# Designing an antibody Fv against a Streptomyces methionine ABC transporter ATP-binding protein

The target, from Streptomyces sp. WM6378: MLSPHSYVVHELLALLRSRERRAAQSPWDARARQARDDAAYTLCVLMGERTTAAAVESAERHLAHSRGVVLPNVALAPDRAV

The starting Fv, with its heavy (H:) and light (L:) chains each numbered sequentially: VH: EVQLVQSGPELKKPGASVKVSCKASGYTKEIKIVNWVRQAPGQGLEWMGWILTNTGEPTYADDFKGRFVFSLDTSVSTAYLQISSLKAEDTAVYYCERDVGLENWGQGTLVTVSS VL: DIQVTQSPSSLSASVGDRVTITCITSTDVGFLVNWYQQKPGKVPKLLISGASILEPGVPSRFSGSGSGTDFTLTISSLQPEDVATYYCLQLLGKPFTFGQGTKVEIK

Structure prediction before any mutation:
């Protein structure tokens, strides 16, 4: 169900969330903050938004529309095994 | 569905300037960024940077800061790459490409810089 | 800049052979790698998005795999129309960077 573009949006959003968690767990680690900021910037570019919050909202809206279904708590990726 | 049509080939002398255009047609409201990619003859692809269509804010790779300028004219759905103070090493095909992860490339514009 | 190294730089194989091209990034880019095909004299064409997702119209003999820093493009049974140069592109760090390319030829 996911188009190739929607898959890239999905993976980038997941990466951003993972890096946000890493940075929160290691507040003194500049590398963790930079990794978070890189993912956030790229999501902003991909979604055409000026802020991370707007980019996240736009990405979530895009993914919900692209699937055409109510999203469960588990990720959907057409060619992925665990 | 979206097409990107670039301006024709250019032959320039060192020190001149060139402006390559990339006109979008079709459903252009969904284009959020325009990327620029360079390919020198017989060489690989180089990502030069991109420009956000909603703000006109450009981002350049380090090797392309200075003489390379991205711009937009949204009234005609057109992105531009301007290269000033042309050098022989600027000889290449220049591509525009919409949005990361989508398959809309312009046909390329050959810029030749020779004495 | 995130460095992207492709290998091999070129290869020659017979029709029907399995071909494998690798792409290694200098830092973890998650799944944010695209693969492009450029046939001689043509514009690049996107084959694979997000490391593993085939673009519409791409033959199923093409597949992509990997995450983090190690990525692979595979052609399960090489065909004459697959003669091209293949590029990977990392899409996480600024700037985006291509691998140097892998030229694929038929013996």
């Amino acid at each position: 169900m996911l188009s190739p573009h929607s898959y890239v949006v999905h993976e980038l959003l997941a990466l951003l969330r993972s890096r946000e968690r890493r940075a929160a767990q290691s507040p003194w680690d500049a590398r963790a903050r930079q990794a978070r900021d890189d993912a956030a910037y790229t999501l902003c570019v991909l979604m055409g938004e000026r802020t991370t919050a707007a980019a996240v909202e736009s990405a979530e809206r895009h993914l919900a529309h692209s699937r055409g279904v109510v999203l469960p708590n588990v990720a959907l990726a057409p060619d992925r095994a665990v | 569905e979206v097409q990107l049509v670039q301006s024709g080939p250019e032959l320039k002398k060192p020190g001149a300037s060139v402006k390559v255009s990339c006109k979008a047609s079709g459903y252009t409201k969904e284009i959020k960024i325009v990327n620029w990619v360079r390919q020198a003859p017989g060489q690989g692809l180089e990502w030069m940077g991109w420009i956000l269509t909603n703000t006109g804010e450009p981002t350049y790779a380090d090797d392309f800061k200075g003489r390379f300028v991205f711009s937009l004219d949204t009234s005609v759905s057109t992105a531009y790459l301007q290269i000033s103070s042309l050098k022989a090493e600027d000889t290449a095909v220049y591509y525009c490409e919409r949005d990361v992860g989508l398959e809309n490339w312009g046909q390329g514009t050959l810029v030749t810089v020779s004495s | 800049d995130i460095q992207v190294t492709q290998s091999p730089s070129s290869l020659s194989a017979s029709v029907g052979d399995r071909v494998t091209i690798t792409c290694i990034t200098s830092t973890d880019v998650g799944f944010l790698v695209n693969w492009y095909q450029q046939k001689p004299g043509k514009v690049p064409k996107l084959l694979i998005s997000g490391a593993s997702i085939l673009e519409p119209g791409v033959p199923s003999r093409f597949s992509g795999s990997g995450s983090g820093t190690d990525f692979t493009l595979t052609i399960s049974s090489l065909q004459p129309e697959d003669v091209a140069t293949y590029y990977c592109l990392q899409l996480l760090g600024k700037p985006f960077t291509f691998g140097q390319g892998t030229k694929v030829e038929i013996k």

Every structure and effect here comes from comparing predicted interfaces, and nothing is measured.

## CDR-H2 and CDR-L1

The first variant combines H:T55Y and L:F31N. H:T55 rests against the target's R50, and L:F31 against its E11 (target residues carry no prefix). By the model, this variant is more likely to bind, and it becomes the template, the best design so far. H:Y55 keeps the R50 contact and hydrogen-bonds to E49, while L:N31 hydrogen-bonds to Y7 and E11. Both probably suit their polar neighbours, though either could account for the gain.

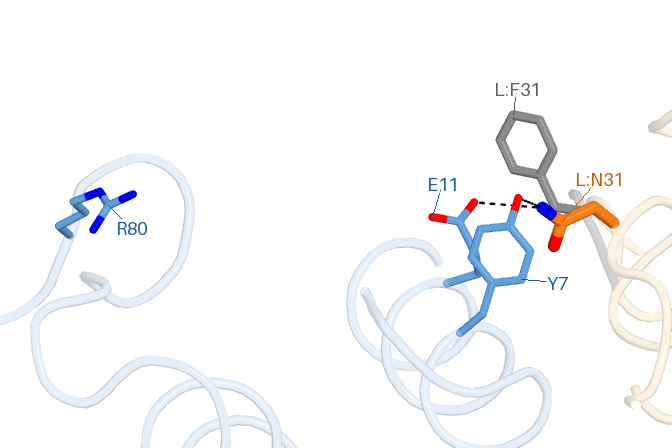
L:F31N near Y7, E11 and R80, with the old side chain gray, the new one orange and target residues blue. Only one of the repeated predictions is pictured each time, with dashes for its possible hydrogen bonds; a bond that most other predictions lack is treated as absent in the text.

Next come H:E57Q, at a glutamate that forms a salt bridge with R50, and L:L32W, at a leucine touching L12. Predicted binding becomes far less likely, and the model cannot place the Fv reliably. Losing the charge pair could be responsible, as could forcing a bulky indole against the helix.

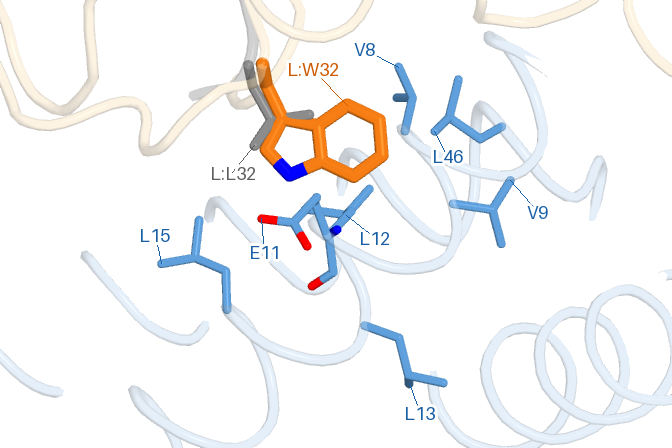
L:L32W overlaid on the template's pose, near V8, E11, L12 and L15.

## The heavy-chain loops and CDR-L3

H:L52R and H:L102Y replace leucines that touch G48 and H5, respectively. The model rates the pair more likely to bind, so both enter the template. H:R52 lies against V45 and hydrogen-bonds to the E49 backbone, while H:Y102 both touches and hydrogen-bonds to H5. The H:V100 backbone also bonds to H5, although H:Y55 loses its bond to E49. Each new side chain offers a polar tip along with nonpolar surface, which may explain the gain.

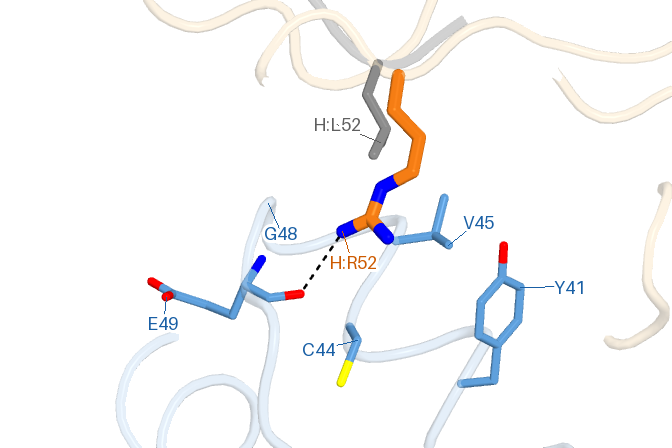
H:L52R near V45, G48 and E49, with the old binder overlaid on the new pose.

L:L91F alone changes a CDR-L3 leucine that contacts V8. This variant is more likely to bind, by the model, and is carried forward. L:F91 still meets V8, and its backbone takes over a hydrogen bond to T42 from L:L92. Elsewhere, L:D28 gains a salt bridge with R19 and L:N31 bonds to Y7. The larger ring plausibly fills the space beside V8 better and settles the light chain.

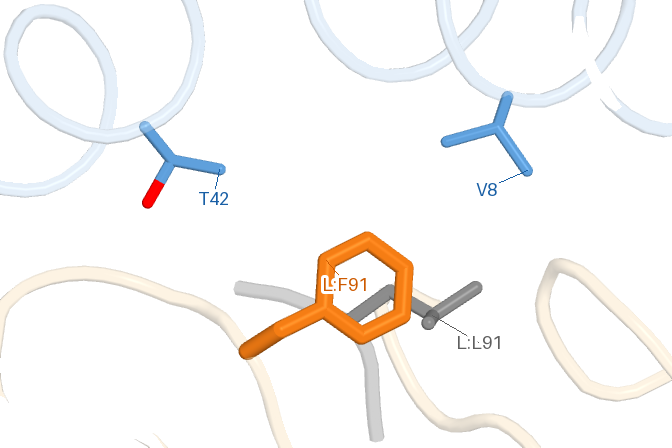
L:L91F with V8 and T42.

In CDR-H1, H:K32F replaces a lysine lying along M47 and G48. The model finds the result less likely to bind. The phenylalanine makes no lasting contact, the Fv shifts, and H:R52 and H:N54 lose their bonds to the E49 and G48 backbone. A flexible chain seems to follow this end of the helix better than a rigid ring.

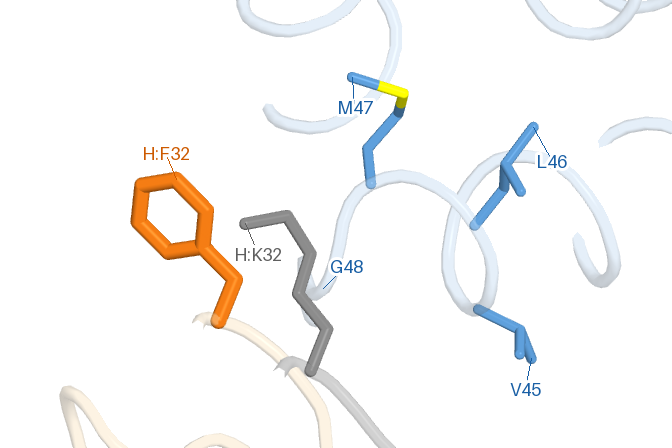
H:K32F near V45, L46, M47 and G48.

## Around V45 and the first helix

H:I33V, H:Y102F and L:I53F arrive together. In the template, H:I33 touches V45, H:Y102 bonds to H5, and L:I53 sits against P4 and Y7. Binding is less likely in this prediction. H:V33 keeps V45 and L:F53 extends to L2 and S3, but H:F102 has no hydroxyl to offer H5, and Y7 trades L:N31 for other hydrogen-bond partners. The wider contact apparently fails to offset the other changes.

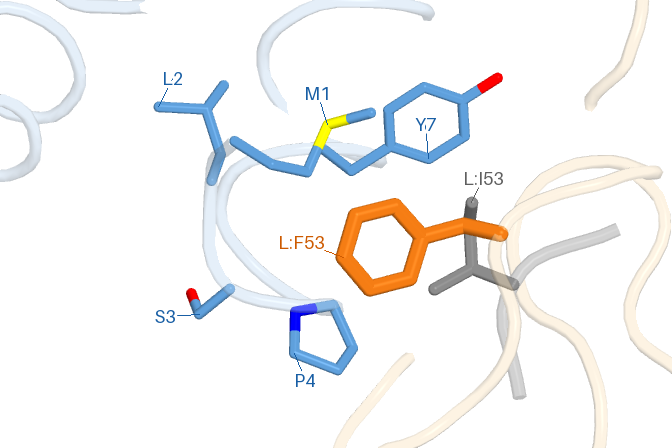
L:I53F with L2, S3, P4 and Y7.

The next variant carries H:W50M, H:V100P and L:K94R. The original residues touch Y41 and V45, L46, and Y41, respectively. By the model, it is about as likely to bind as the template, which stays. H:M50 and L:R94 keep the same partners, while H:P100 only grazes L46. The Y41 patch seems to accept different large side chains, unless opposing effects cancel.

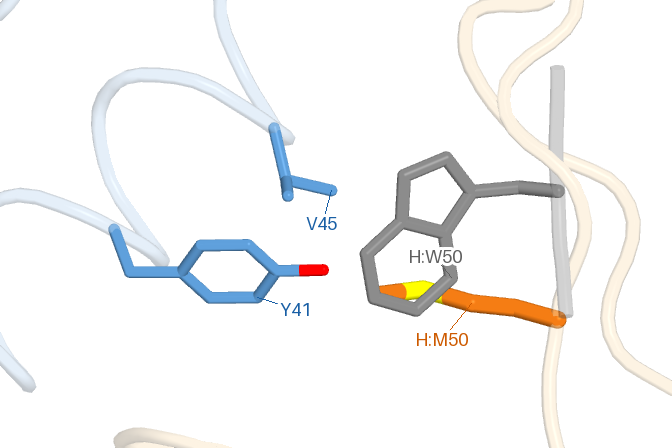
H:W50M with Y41 and V45.

## CDR-H3 and its neighbours

H:G101L adds a side chain where glycine has no steady contact, and L:S52K replaces a serine that just brushes Y7. The predicted chance of binding is essentially unchanged, so neither is kept. H:L101 reaches V8, V9 and L46, and L:K52 leans on Y7. However, CDR-L3 loses backbone hydrogen bonds to T42 and D38, perhaps offsetting the added packing.

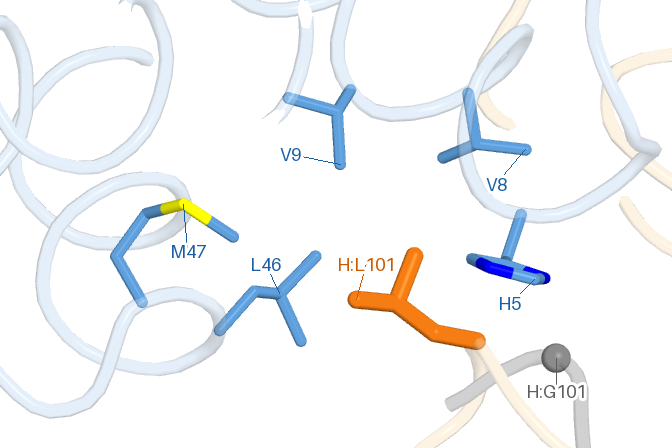
H:G101L near V8, V9 and L46, with the old binder overlaid on the new pose.

H:Y102M, on its own, replaces the tyrosine that rests on H5 and hydrogen-bonds to it. The model judges this variant far less likely to bind. Methionine makes no stable contact with the target, and CDR-L3 loosens around D38. Tyrosine evidently matters here, probably because its broad ring holds against the histidine in a way a flexible chain does not.

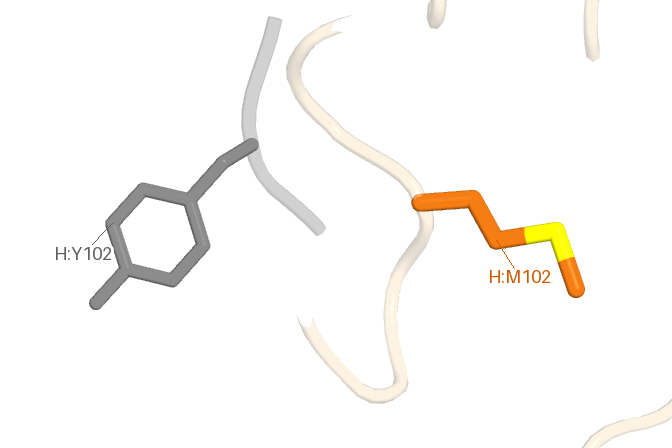
H:Y102M with the old binder overlaid on the new pose, and no target residue close enough to draw.

H:Y55T restores the original threonine at the R50 contact, joined by H:V100P at the L46 contact and H:G101L at the glycine with no steady partner. This combination is more likely to bind, by the model, and becomes the template. H:T55 still touches R50 and H:P100 skims L46. H:L101 meets V8, V9 and L46, while H:K32, H:D99 and L:F91 also close in on L46.

Burying L46 may outweigh the hydrogen bonds lost, including the one from H:Y102 to H5. Both CDR-H3 mutations appeared earlier in separate neutral variants, so their effect may depend on context.

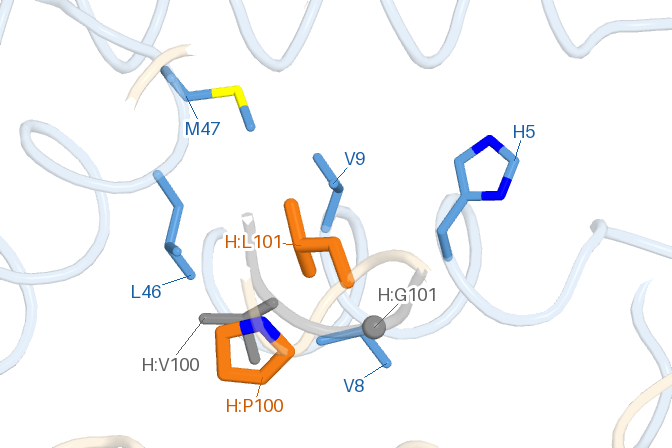
H:G101L and H:V100P near V8, V9 and L46, with the old binder overlaid on the new pose.

## The light chain along the helices

H:P100Y and L:P56L replace prolines in marginal contact with L46 and P4, while L:N31E replaces the asparagine bonded to Y7 and E11. The modelled chance of binding falls sharply, and no dependable pose emerges. A glutamate beside E11 would bring like charges together, although removing the prolines could also reshape their loops.

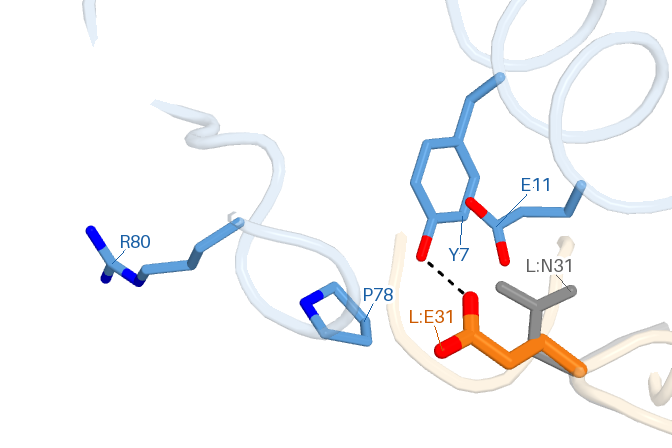
L:N31E near Y7, E11 and R80.

H:T55I changes the residue against R50, and L:L32Y the one against L12. This pair is far less likely to bind, according to the model. H:I55 keeps R50. L:Y32 spreads over V8, E11, L12 and L15 and bonds to the helix backbone, yet L:N31 loses its hydrogen bonds to Y7 and E11. The tyrosine may gain its contacts by crowding out a valuable neighbour.

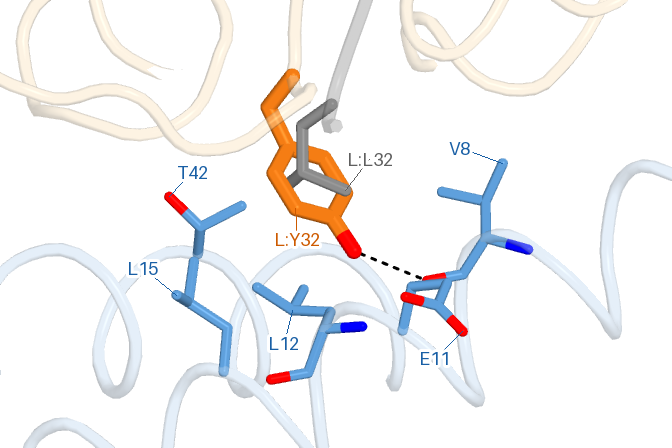
L:L32Y with V8, E11, L12 and L15.

H:Y102H and L:F91T alter the ring on H5 and the ring touching V8 and L46. The prediction makes binding much less likely and leaves the Fv's position uncertain. Both replacements are smaller and polar, so they probably leave these surfaces poorly covered. That fits the earlier single mutations at both positions.

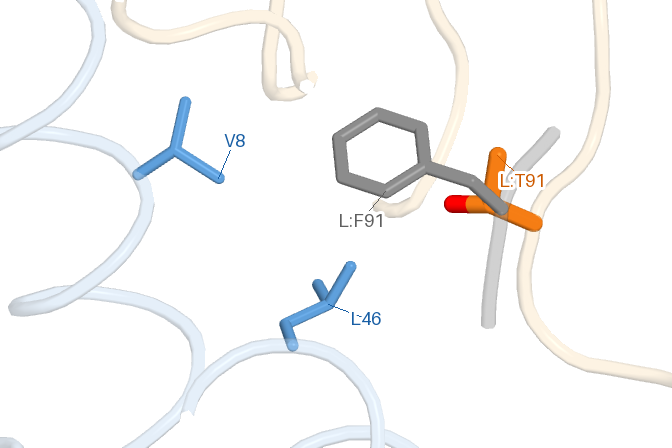
L:F91T overlaid on the template's pose, with V8 and L46.

L:G30N, L:E55R and L:L92I follow. L:G30 lies at the fringe of L15 and R19, L:E55 touches P4, and L:L92 contacts L15 and A39 while its backbone bonds to T42. By the model, the variant is less likely to bind. L:N30 reaches L15, and the other two keep their packing partners. However, the T42 bond, the L:D28 salt bridge with R19 and the L:F91 contact with L46 disappear, suggesting a slightly misseated light chain.

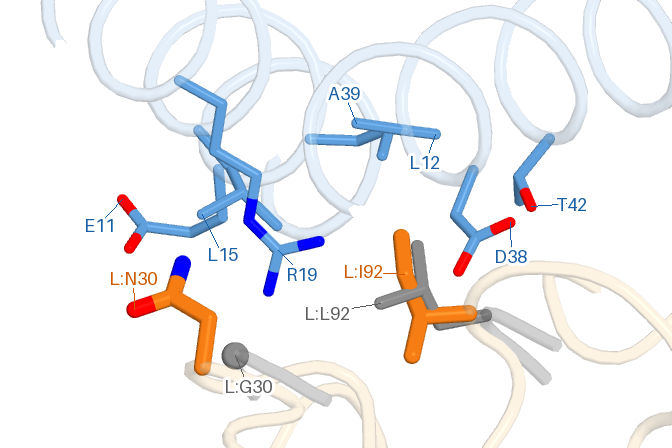
L:L92I and L:G30N near L15, R19, A39 and T42.

## Around L46, the G48 loop and L12

H:K32D replaces the lysine along L46, M47 and G48, and H:L101Y the leucine among V8, V9 and L46. The model considers binding far less likely and finds no convincing arrangement. Aspartate is short and would put its charge near backbone carbonyls, while tyrosine may be too large for the hydrophobic recess. Either could be the cause.

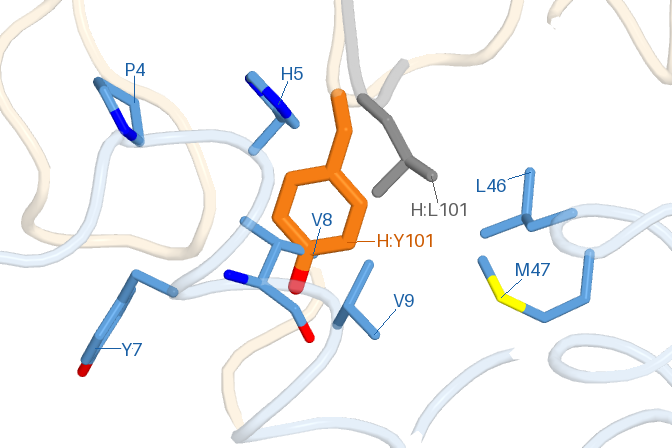
H:L101Y overlaid on the template's pose, near V8, V9 and L46.

Another variant combines H:R52Y, L:I53V and L:F91Y. The arginine touches V45 and bonds to the E49 backbone, the isoleucine meets P4 and Y7, and the phenylalanine meets V8 and L46. It comes out less likely to bind in the model. The light-chain replacements retain those contacts, but H:Y52 only rests on G48, and H:N54 loses its bond there. Despite a new salt bridge from H:E57 to R50, the weaker hold on the loop backbone is a plausible cause.

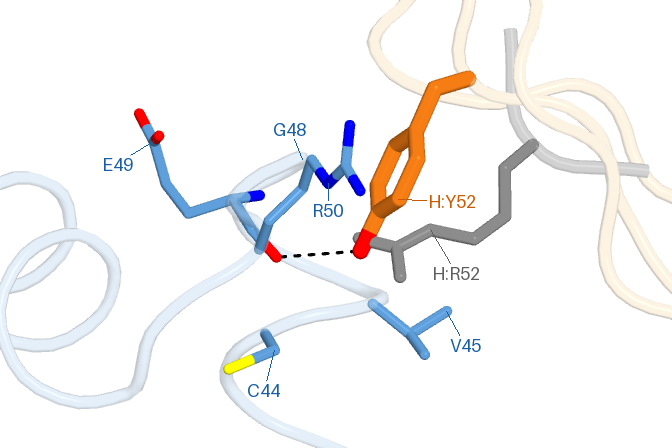
H:R52Y near V45, G48, E49 and R50.

H:N54D changes the asparagine bonded to the G48 backbone, and L:L32R the leucine on L12. By the model, this Fv is far less likely to bind, with no trustworthy pose. Aspartate cannot donate a hydrogen bond to a carbonyl as asparagine can, and arginine brings bulk and charge to a leucine-rich patch. Both look like poor matches.

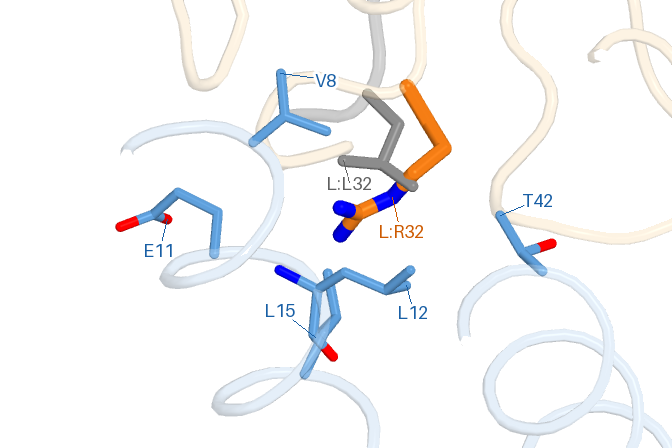
L:L32R near V8, E11, L12 and L15.

H:I33V shortens a side chain on V45, while L:G30I enlarges the glycine near L15 and R19. Predicted binding is much less likely. H:V33 now scarcely reaches V45, L:I30 presses on E11 and L15, and the Fv shifts. H:R52 and H:N54 lose their backbone bonds, and H:R52 ends up near the like-charged R50. Added bulk on one side and less on the other may tilt the binder.

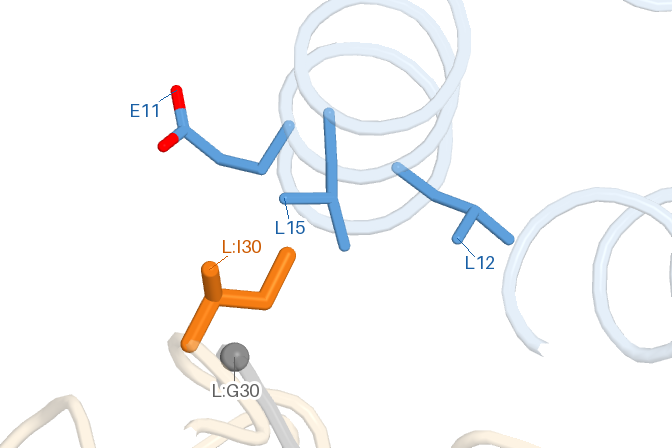
L:G30I with E11, L12 and L15.

## What the target wants from a binder

The best design carries H:L52R, H:V100P, H:G101L, H:L102Y, L:F31N and L:L91F. By the model, it is far more likely to bind than the starting Fv, and its interface is predicted with confidence.

Its sequence: VH: EVQLVQSGPELKKPGASVKVSCKASGYTKEIKIVNWVRQAPGQGLEWMGWIRTNTGEPTYADDFKGRFVFSLDTSVSTAYLQISSLKAEDTAVYYCERDPLYENWGQGTLVTVSS VL: DIQVTQSPSSLSASVGDRVTITCITSTDVGNLVNWYQQKPGKVPKLLISGASILEPGVPSRFSGSGSGTDFTLTISSLQPEDVATYYCLQFLGKPFTFGQGTKVEIK

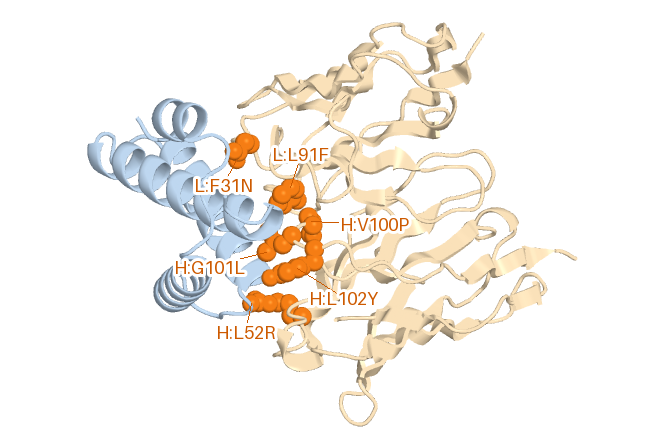
The final complex, with the target pale blue, the binder pale orange and side chains that differ from the start as orange spheres.

The predictions favor a hydrophobic centre, with L:F91 and H:L101 against V8 and L46, and the H:Y102 ring on H5. Single mutations support phenylalanine at L:91, tyrosine at H:102 and the flexible lysine at H:32. The other preferences are inferred from combined changes.

Around that centre, the model favors hydrogen-bond donors: H:R52 and H:N54 for the G48–E49 backbone, and L:N31 for Y7 and E11. L:D28 supplies a negative charge for R19. H:I33 on V45 and L:L32 on L12 suit medium-sized aliphatic side chains, while H:50 and L:94 beside Y41 appear more tolerant.

The predictions argue against bulky or charged replacements at L:32, side chains at L:30, acids at L:31, H:32 or H:54, and shrinking the central rings. Extra contacts appear to be a poor trade when they disturb the polar bonds at the edges.